Mutating a nanobody against the helical surface of PhoU

A surface that mixes hydrophobic side chains with charged ones poses a chemical problem: a binder has to cover the greasy parts without stripping water from charges that it cannot pair. The target here, the bacterial phosphate transport accessory protein PhoU, presented such a site, with leucine, isoleucine and valine lying among arginines on its helices and acidic residues in a neighbouring loop.

The target sequence was: MRDAFHEDLDKISDSLVEMTRLVGSAMSRATTALLDSDLGLAEGVIENDVQIDAIRDDIDEMAVQLIAQQQPVATDLRIVVTALHMASSLERMGDLAEHVAKVARLRYPHKAVPPQANATIVEMAQIAERLVAQAGSIIAAKDVDGAEALHADDDEMDRLHRDMFVLLVDEGWEGGTESAIDVTLLARYFERFADHAVSVARQVAYLVTGEWEHKRRVGAPA

The starting nanobody was: QVQLQESGGGLVQAGGSLRLSCAGSGRFSGIITMAWFRQAPGKEREFVSSISLDDGITVYRDSVKGRFTIARDNAANAVYLQMNSLKPEDTAVYYCAAIDEEPASAYWGQGTQVTVSS

A model of the two together, with the target as the first chain:
């Protein structure tokens, strides 16, 4: 029955929304630990990563049971595969938040981010947190077109990533080699986190509709 | 775990060229970036160039942009630094680094001396 399929898919979607919330919280707390050199908070983020992994495992199990019991074909199977890709991306985002927290822990009691890079890191973190929150809202609202609103922040994240390298290659860089490596890794973690959030949001159209042929009707005639 | 060996340094006159090589061995599964750093006498080690192993994006210190080219061997864990139009200011020990995606893990080679005479 298609009612049973949609009910099971709604359970998976609810778990995806919960993943976005946990991943967003993890990145917010990791960033705070990084900027404030807060060891306890950093260790809390690292320890709580198992929560995100557990939801991913639950989604995988729900998808297997859905396939075994309802034998979806064509469009419906594509929808289930899309949900699995979204869950994989969200788990990866949790790993990236954990990496940020590990940098904070490793450099404790010193701050990993030198003064020259601080403003850029703060802006990247704010964009990352905003993008994952928006991805969660798009999933929850089943907002087929919602990902279009994310392109400005995605472009700004790319600009900030390039700005970080401008700082590192400048003759006036005073952070030293260790900080240059740390900042390079941090910028990569934030940029990849944002890329995954945008990808998750873009996949909501497929998660909701599952229709390939109907993509063309989205475009306005003019 | 990761071992890096530089080669190709030496003495060259200003305006000349050298090609540095960095051969990597060991467990490379987490390495995301290969980079060159250099250290002139009495100065701190500074970034020269890097290449991302997943997308091939290259980054150069402003003072070497247009003169130096970093490249990787797609079949090996190796990177090269082609250094053209060398200046006395390029005189330094050049170090290869492999940057792990796990935080705080950078692996360093022993360094190779580059000396550019006037």
């Amino acid at each position: 029955m298609r009612d049973a399929f949609h009910e099971d898919l709604d359970k998976i979607s609810d778990s995806l929304v919960e993943m976005t919330r946990l991943v967003g919280s993890a990145m917010s707390r990791a960033t705070t630990a990084l900027l404030d050199s807060d060891l306890g908070l950093a260790e809390g983020v690292i320890e709580n990563d198992v929560q995100i992994d557990a939801i991913r495992d639950d989604i995988d199990e729900m998808a297997v049971q859905l396939i075994a019991q309802q034998q979806p074909v064509a469009t419906d199977l594509r929808i289930v595969v899309t949900a699995l890709h979204m869950a994989s991306s969200l788990e990866r985002m949790g790993d990236l938040a954990e990496h940020v927290a590990k940098v904070a822990r490793l450099r404790y009691p010193h701050k990993a981010v030198p003064p020259q890079a601080n403003a850029t890191i703060v802006e990247m973190a704010q964009i990352a947190e905003r993008l994952v929150a928006q991805a969660g809202s798009i999933i929850a609202a089943k907002d087929v077109d919602g990902a279009e609103a994310l392109h400005a922040d995605d472009d700004e994240m790319d600009r900030l990533h390039r700005d970080m390298f401008v700082l590192l290659v400048d003759e006036g860089w005073e952070g030293g080699t260790e900080s240059a490596i740390d900042v390079t890794l941090l910028a990569r973690y934030f940029e990849r986190f944002a890329d995954h959030a945008v990808s998750v949001a873009r996949q909501v159209a497929y998660l909701v509709t599952g229709e390939w042929e109907h993509k063309r009707r989205v475009g306005a005639p003019a | 775990q990761v071992q890096l060996q530089e080669s190709g340094g030496g003495l060259v006159q200003a305006g000349g060229s050298l090609r540095l090589s960095c051969a990597g061995s060991g467990r490379f599964s987490g390495i995301i970036t290969m980079a060159w750093f250099r250290q002139a006498p009495g100065k701190e080690r500074e970034f020269v160039s890097s290449i991302s192993l997943d997308d091939g994006i290259t980054v150069y210190r402003d003072s070497v942009k247009g003169r130096f080219t970093i490249a990787r061997d797609n079949a090996a864990n190796a990177v090269y630094l082609q250094m053209n139009s060398l200046k006395p200011e390029d005189t330094a020990v050049y170090y290869c680094a492999a940057i792990d995606e796990e935080p705080a893990s950078a692996y360093w080679g022993q360094g190779t001396q580059v000396t550019v005479s006037s």

All structures and changes in binding described here were computed, and however reasonable they seem, none was measured. Residues are numbered sequentially along each chain, without an antibody numbering scheme.

In the starting model, the binder's Ile32 in CDR1 and Ile99 in CDR3 lay against target Leu185, while acidic residues in CDR2 and CDR3 met positive charges on the target. The framework also took part, with binder Phe37 and Trp108 resting on target Thr177. Each variant was made from the running best, initially this design, and compared with it.

The first variant, S52L+D54R, had a far lower predicted affinity. In the binder's CDR2, Ser52 had only grazed target Arg188, whereas Asp54 had formed salt bridges with target Arg188 and Arg192. The variant could not be placed reliably, so its contacts were unknown. Repulsion between the new arginine and those of the target was a plausible cause, although the larger leucine may have contributed.

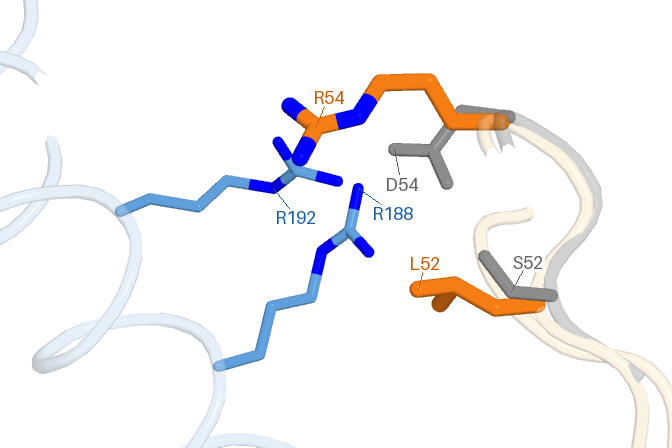
S52L+D54R laid onto the earlier pose, with old side chains in gray, new ones in orange, and target Arg188 and Arg192 in blue. These views use one predicted model apiece and draw its polar contacts as dashes; some don't hold up in repeat predictions, and the text doesn't count them.

D100F+E101P, in CDR3, was predicted to destabilize the complex greatly. Binder Asp100 had made only marginal contact with target Leu185, but binder Glu101 had paired with target Arg92 and made a backbone hydrogen bond to target Tyr189. No dependable pose emerged. Proline removes the charge and restricts the backbone, which could have disturbed these interactions, but its effect could not be separated from that of the phenylalanine.

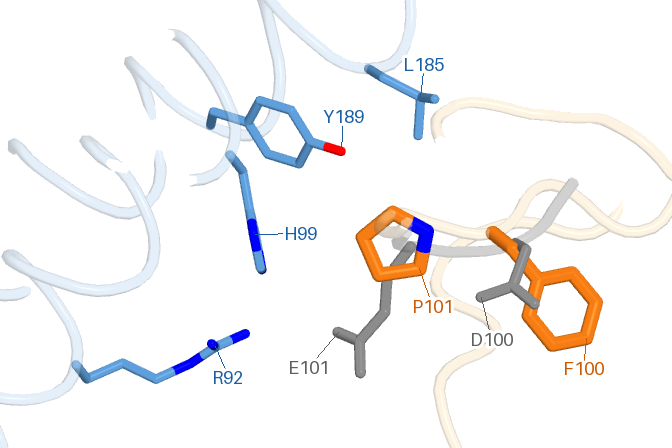
D100F+E101P with target Arg92, His99, Leu185 and Tyr189.

G30S+A104V gave a much poorer predicted binder. Binder Gly30 in CDR1 had no lasting contact with the target, and binder Ala104 in CDR3 had rested on target Leu106. The variant's position was uncertain, and the old contacts did not explain so large a loss. The starting design remained the running best.

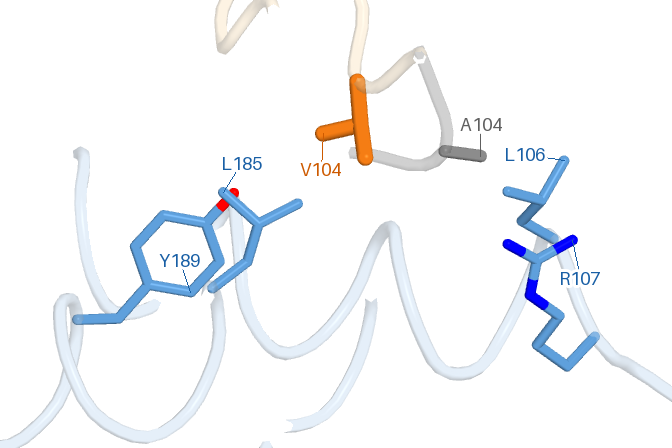
A104V laid onto the earlier pose, with target Leu106, Arg107, Leu185 and Tyr189.

P103A+A104V gave a better predicted binder and became the running best. Binder Pro103 had lain against target His99, Lys102 and Val103. Its replacement, Ala103, made no persistent contact, and binder Val104 took over that patch instead of the Leu106 position. Elsewhere, binder Ile99, Glu101 and Ala106 gained packing against target Thr184, Tyr189 and Ile181, respectively, while binder Glu102 lost its salt bridge to target Lys102.

A104V had now appeared in variants with opposite outcomes, which showed the danger of judging a mutation by the fate of a pair. One reading was that removing the rigid proline let the loop accommodate the valine. Both mutations were carried forward.

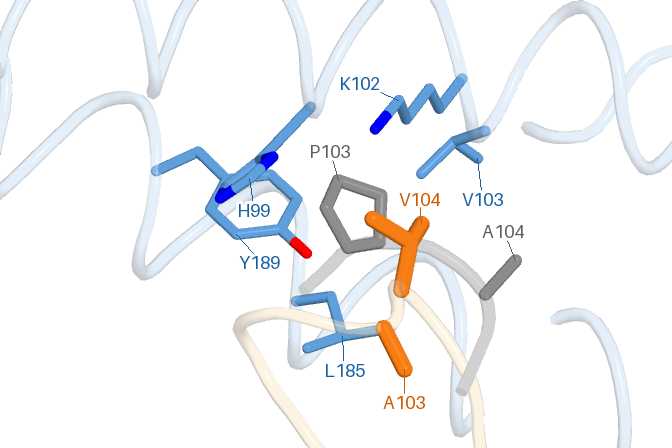
P103A+A104V, with the old binder laid onto the new pose beside target His99, Lys102 and Val103.

With D54G+I99P, predicted affinity was far lower. Binder Gly54 lost the salt bridge that aspartate had made with target Arg188. Binder Pro99 still touched target Ile181 and Leu185 but, unlike isoleucine, did not reach target Thr184. Either the missing charge or the reduced packing could have been responsible.

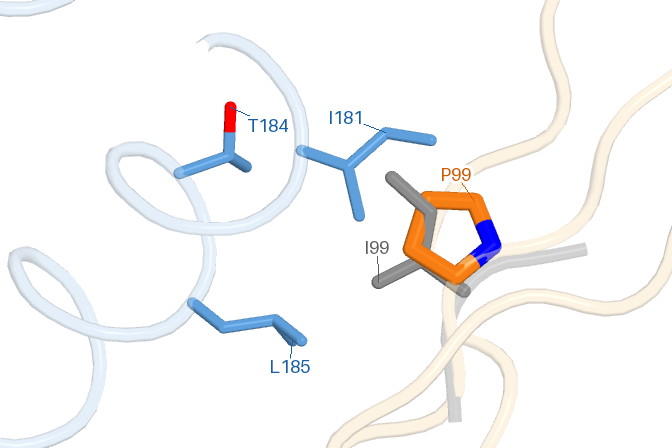
I99P with target Ile181, Thr184 and Leu185.

D54A+D100Q was expected to be a much weaker binder. It removed the charge of binder Asp54, a partner of target Arg188, along with that of binder Asp100, which had skimmed target Leu185. No trustworthy pose was found. Suspicion grew that Asp54 mattered, although it had not been changed alone.

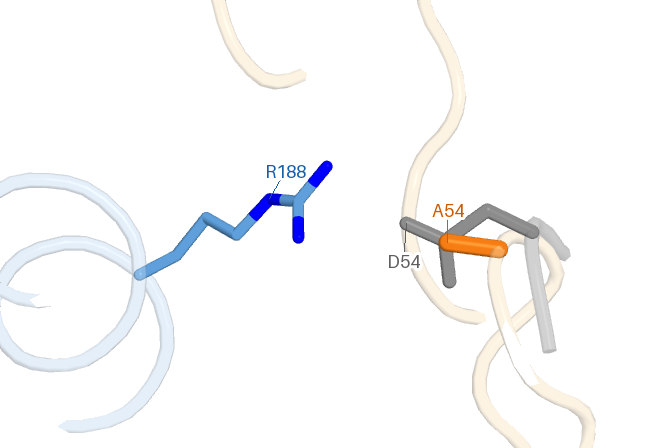
D54A with target Arg188.

The single mutation E101D was predicted to destabilize the complex. In the running best, binder Glu101 formed salt bridges with target Arg188 and Arg192. Aspartate kept the packing and backbone hydrogen bond to target Tyr189 but paired with target Arg92 instead. Because aspartate has the same charge and is one methylene shorter, the result suggested that reach mattered at this position.

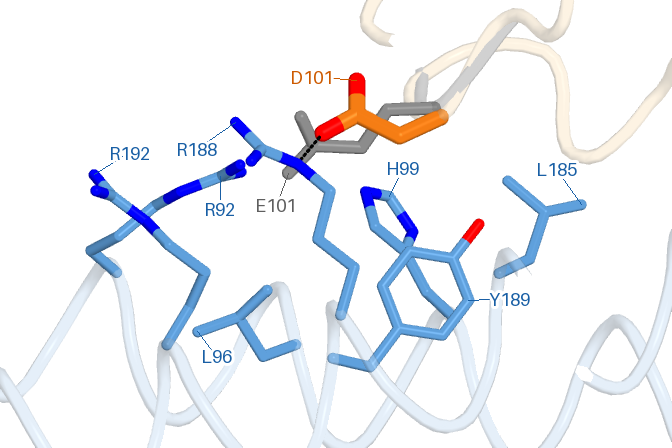
E101D with target Arg92, Arg188, Tyr189 and Arg192.

Predicted affinity was lower with E102Y. Binder Glu102 in CDR3 had formed a salt bridge with target Arg92 in the running best, whereas tyrosine merely brushed target Arg92 and His99. Packing was also lost between binder Phe37 and target Ile181, and between binder Glu101 and target Tyr189. The ring apparently found too little surface to make up for the lost charge pair.

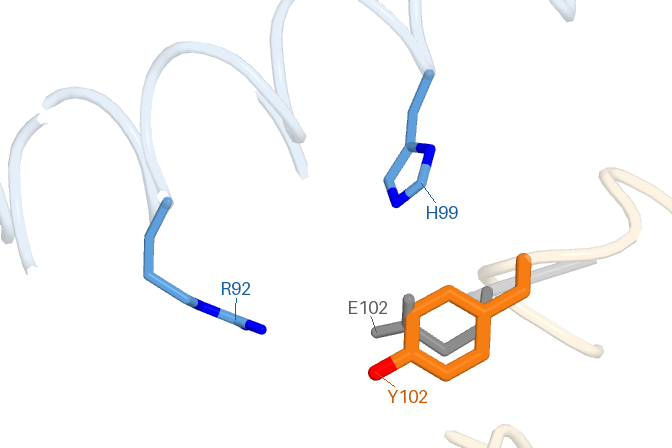
E102Y with target Arg92 and His99.

D54Y+E102M was a far poorer predicted binder. Binder Asp54 and Glu102 had paired with target Arg188 and Arg92, respectively, and both replacements were neutral. The variant had no reliable placement, but withdrawing acids from so basic a surface was a likely reason for the loss.

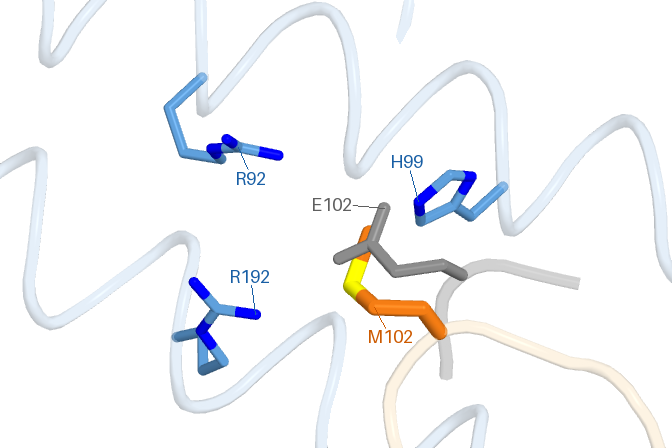
E102M with target Arg92, His99 and Arg192.

S105V, in CDR3, was expected to be a weaker binder. Binder Ser105 had lightly touched target Leu185, and valine made no consistent contact, while binder Ile99 lost its packing against target Thr184. The effect may have been indirect, with the branched side chain altering the shape of the loop.

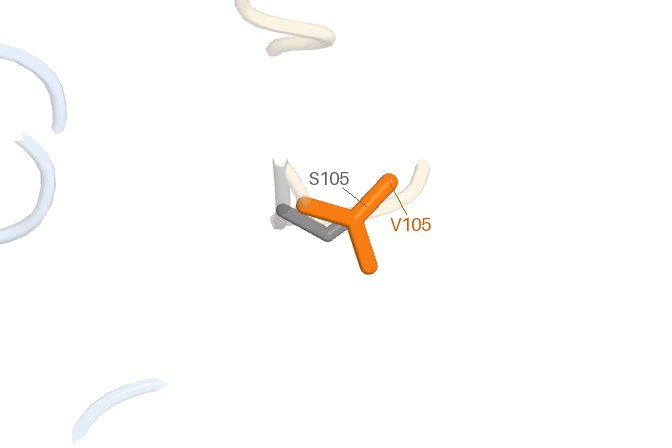
S105V, with no target residue near enough to be drawn.

For D100Y+E101W, predicted affinity was much lower. Binder Tyr100, like the aspartate before it, hardly met target Leu185. Binder Trp101 kept the backbone hydrogen bond to target Tyr189 and spread across target Leu96, Arg188, Tyr189 and Arg192, but the glutamate's salt bridges were gone. Binder Asp55 picked up a salt bridge to target Arg188, binder Val104 exchanged target His99 for Leu106, and binder Ile99 lost target Thr184. Broad aromatic contact seemed a poor substitute for charge pairing, though the tyrosine may have shared the blame.

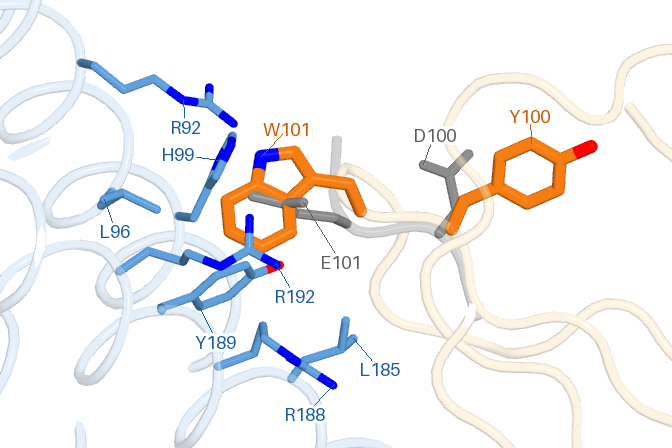
D100Y+E101W with target Leu96, Leu185, Arg188, Tyr189 and Arg192.

E102F gave a poorer predicted binder. The binder's salt bridge to target Arg92 disappeared, the phenylalanine only grazed target His99, and binder Val104 lost its packing on that histidine. Together with E102Y, this suggested that the position was better served by an acid than by an aromatic ring.

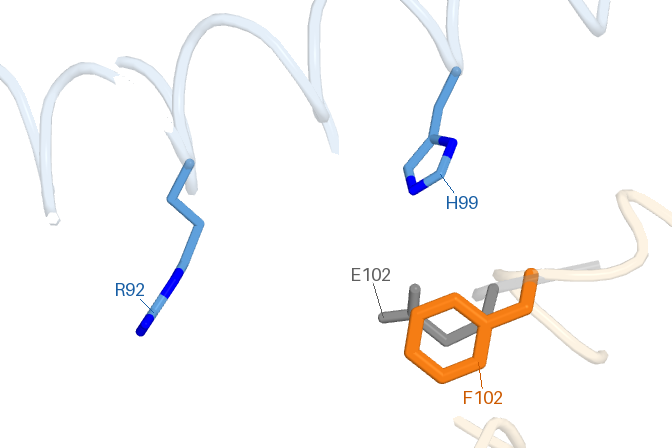
E102F with target Arg92 and His99.

I32D+I99N was predicted to destabilize the complex severely. Binder Ile32 had leaned on target Arg188, and binder Ile99 had covered target Ile181, Thr184 and Leu185. The new contacts could not be established with confidence. Polar groups are costly to bury against hydrocarbon, which may explain the result. The running best still carried only P103A+A104V.

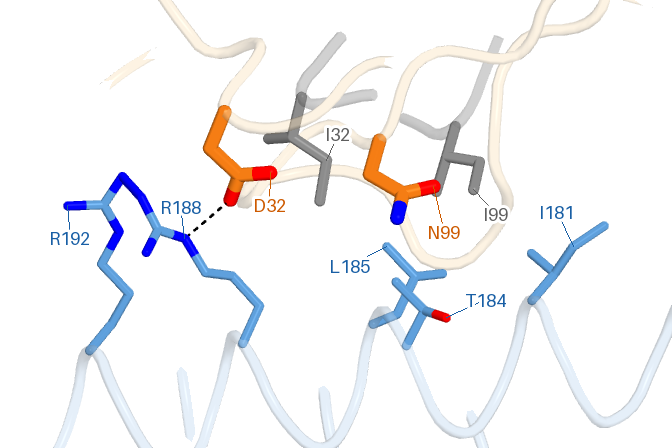
I32D+I99N with target Ile181, Thr184, Leu185 and Arg188.

T33N+S52D was predicted to stabilize the complex and became the running best. Neither binder Thr33 in CDR1 nor binder Ser52 in CDR2 had held a steady contact in the preceding best design. Now Asp52 formed a salt bridge with target Arg188, Asn33 lightly touched target Thr184, and the binder's framework Asp62 gained packing against target Val169. The added charge pair was the most obvious explanation, but neither mutation was tested alone, and both were carried forward.

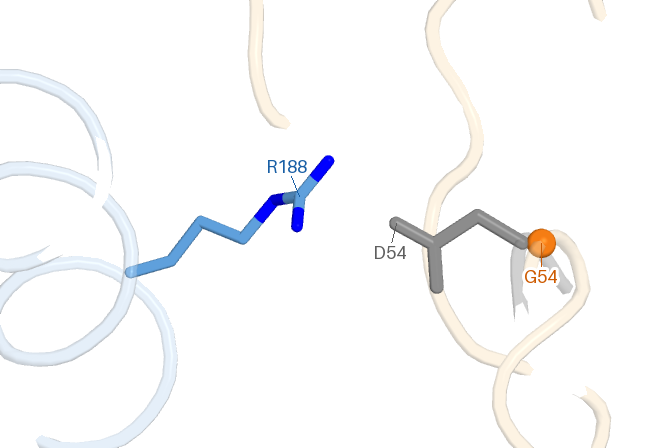
D54G with target Arg188.



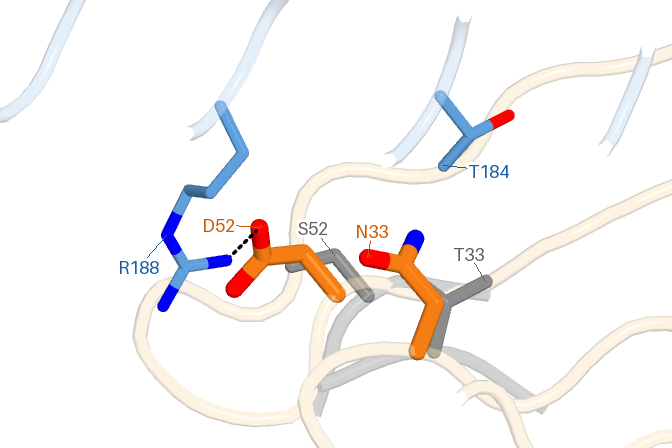
T33N+S52D with target Thr184 and Arg188.

A separate variant, D54G+S105H, which had been tried just before T33N+S52D, had a far lower predicted affinity than its parent, the P103A+A104V design, and was not kept. Binder Gly54 gave up the salt bridge to target Arg188, and binder His105, like serine, only skimmed target Leu185. Binder Phe37 and Ile99 also lost packing against target Ile181 and Thr184, respectively. Every variant lacking Asp54 had fared badly, though always alongside another mutation.

With I32F, made on the running best that included T33N+S52D, predicted affinity was far higher, and the mutation was kept. Binder Ile32 had rested against target Leu185 and Arg188. Phenylalanine retained those contacts and extended to target Thr184, while binder Glu101 gained a salt bridge with target Arg188 and lost packing on target His99. Here the gain belonged to a single mutation. The broad ring probably covered the helix more fully, and aromatic rings generally sit well against both leucine and arginine.

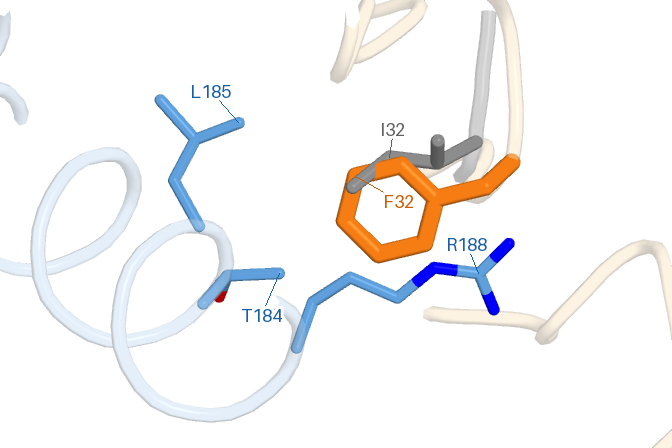
I32F with target Thr184, Leu185 and Arg188.

F32G+D100E was expected to be a much weaker binder. Binder Gly32 kept only a faint contact with target Arg188, and binder Glu100 stayed at the margin of target Leu185. Binder Asn33 gained a hydrogen bond to target Arg188, and binder Asp54 a salt bridge to target Arg192. However, binder Phe37, Ile99 and Glu102 lost their respective contacts with target Ile181, Thr184 and Arg92. Given the effect of I32F, removal of the ring was the likelier cause, though it was not isolated.

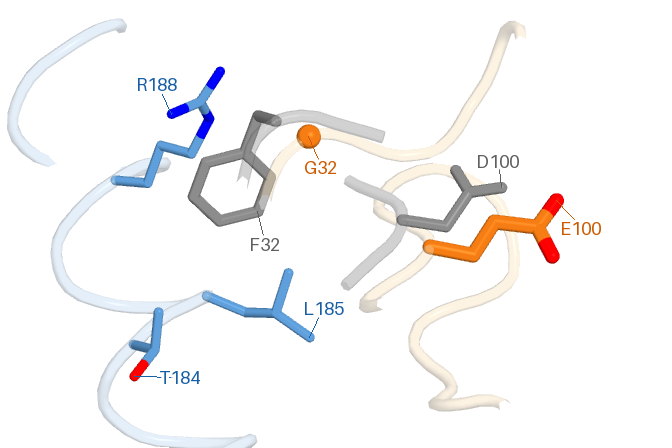
F32G+D100E with target Thr184, Leu185 and Arg188.

The best design overall carried I32F+T33N+S52D+P103A+A104V. It was a far better predicted binder than the starting nanobody, and its interface was modelled with confidence.

Its sequence was: QVQLQESGGGLVQAGGSLRLSCAGSGRFSGIFNMAWFRQAPGKEREFVSSIDLDDGITVYRDSVKGRFTIARDNAANAVYLQMNSLKPEDTAVYYCAAIDEEAVSAYWGQGTQVTVSS

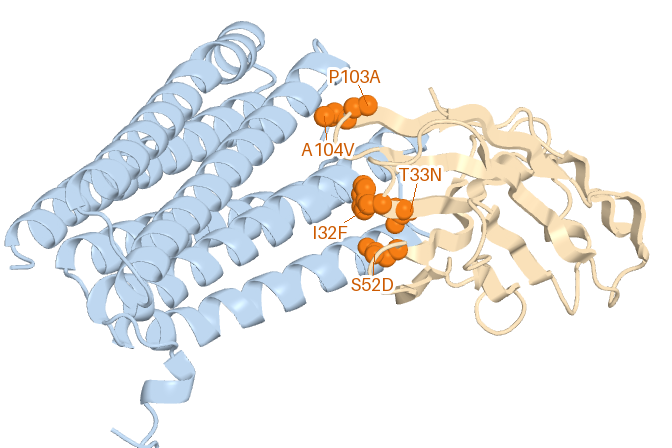
The whole final complex, with the target in pale blue, the binder in pale orange and the side chains that differ from the start as orange spheres.

The predictions favored a binder that covered the target's Ile181, Thr184 and Leu185 with hydrophobic side chains, namely phenylalanine at binder position 32 and isoleucine at 99. Around this patch they favored acids: binder Asp52 and Asp54 facing target Arg188, binder Glu101 reaching target Arg92, Arg188 and Arg192, and binder Glu102 facing target Arg92. Binder Val104, accompanied by Ala103, suited the patch at target His99, Lys102 and Val103.

The binder's framework supplied further contacts that no mutation tested, including Phe37 and Trp108 on target Thr177 and Ile181, Phe47 on target Leu168 and Val169, and Arg61 paired with target Glu171.

The predictions disfavored shortening binder Glu101, placing an aromatic ring at 102 and placing valine at 105. Less directly, paired mutations argued against removing the acid at binder position 54 or 101, and against making 32 or 99 smaller or polar. Added bulk was favored where it extended existing packing and left the target's arginines their acidic partners.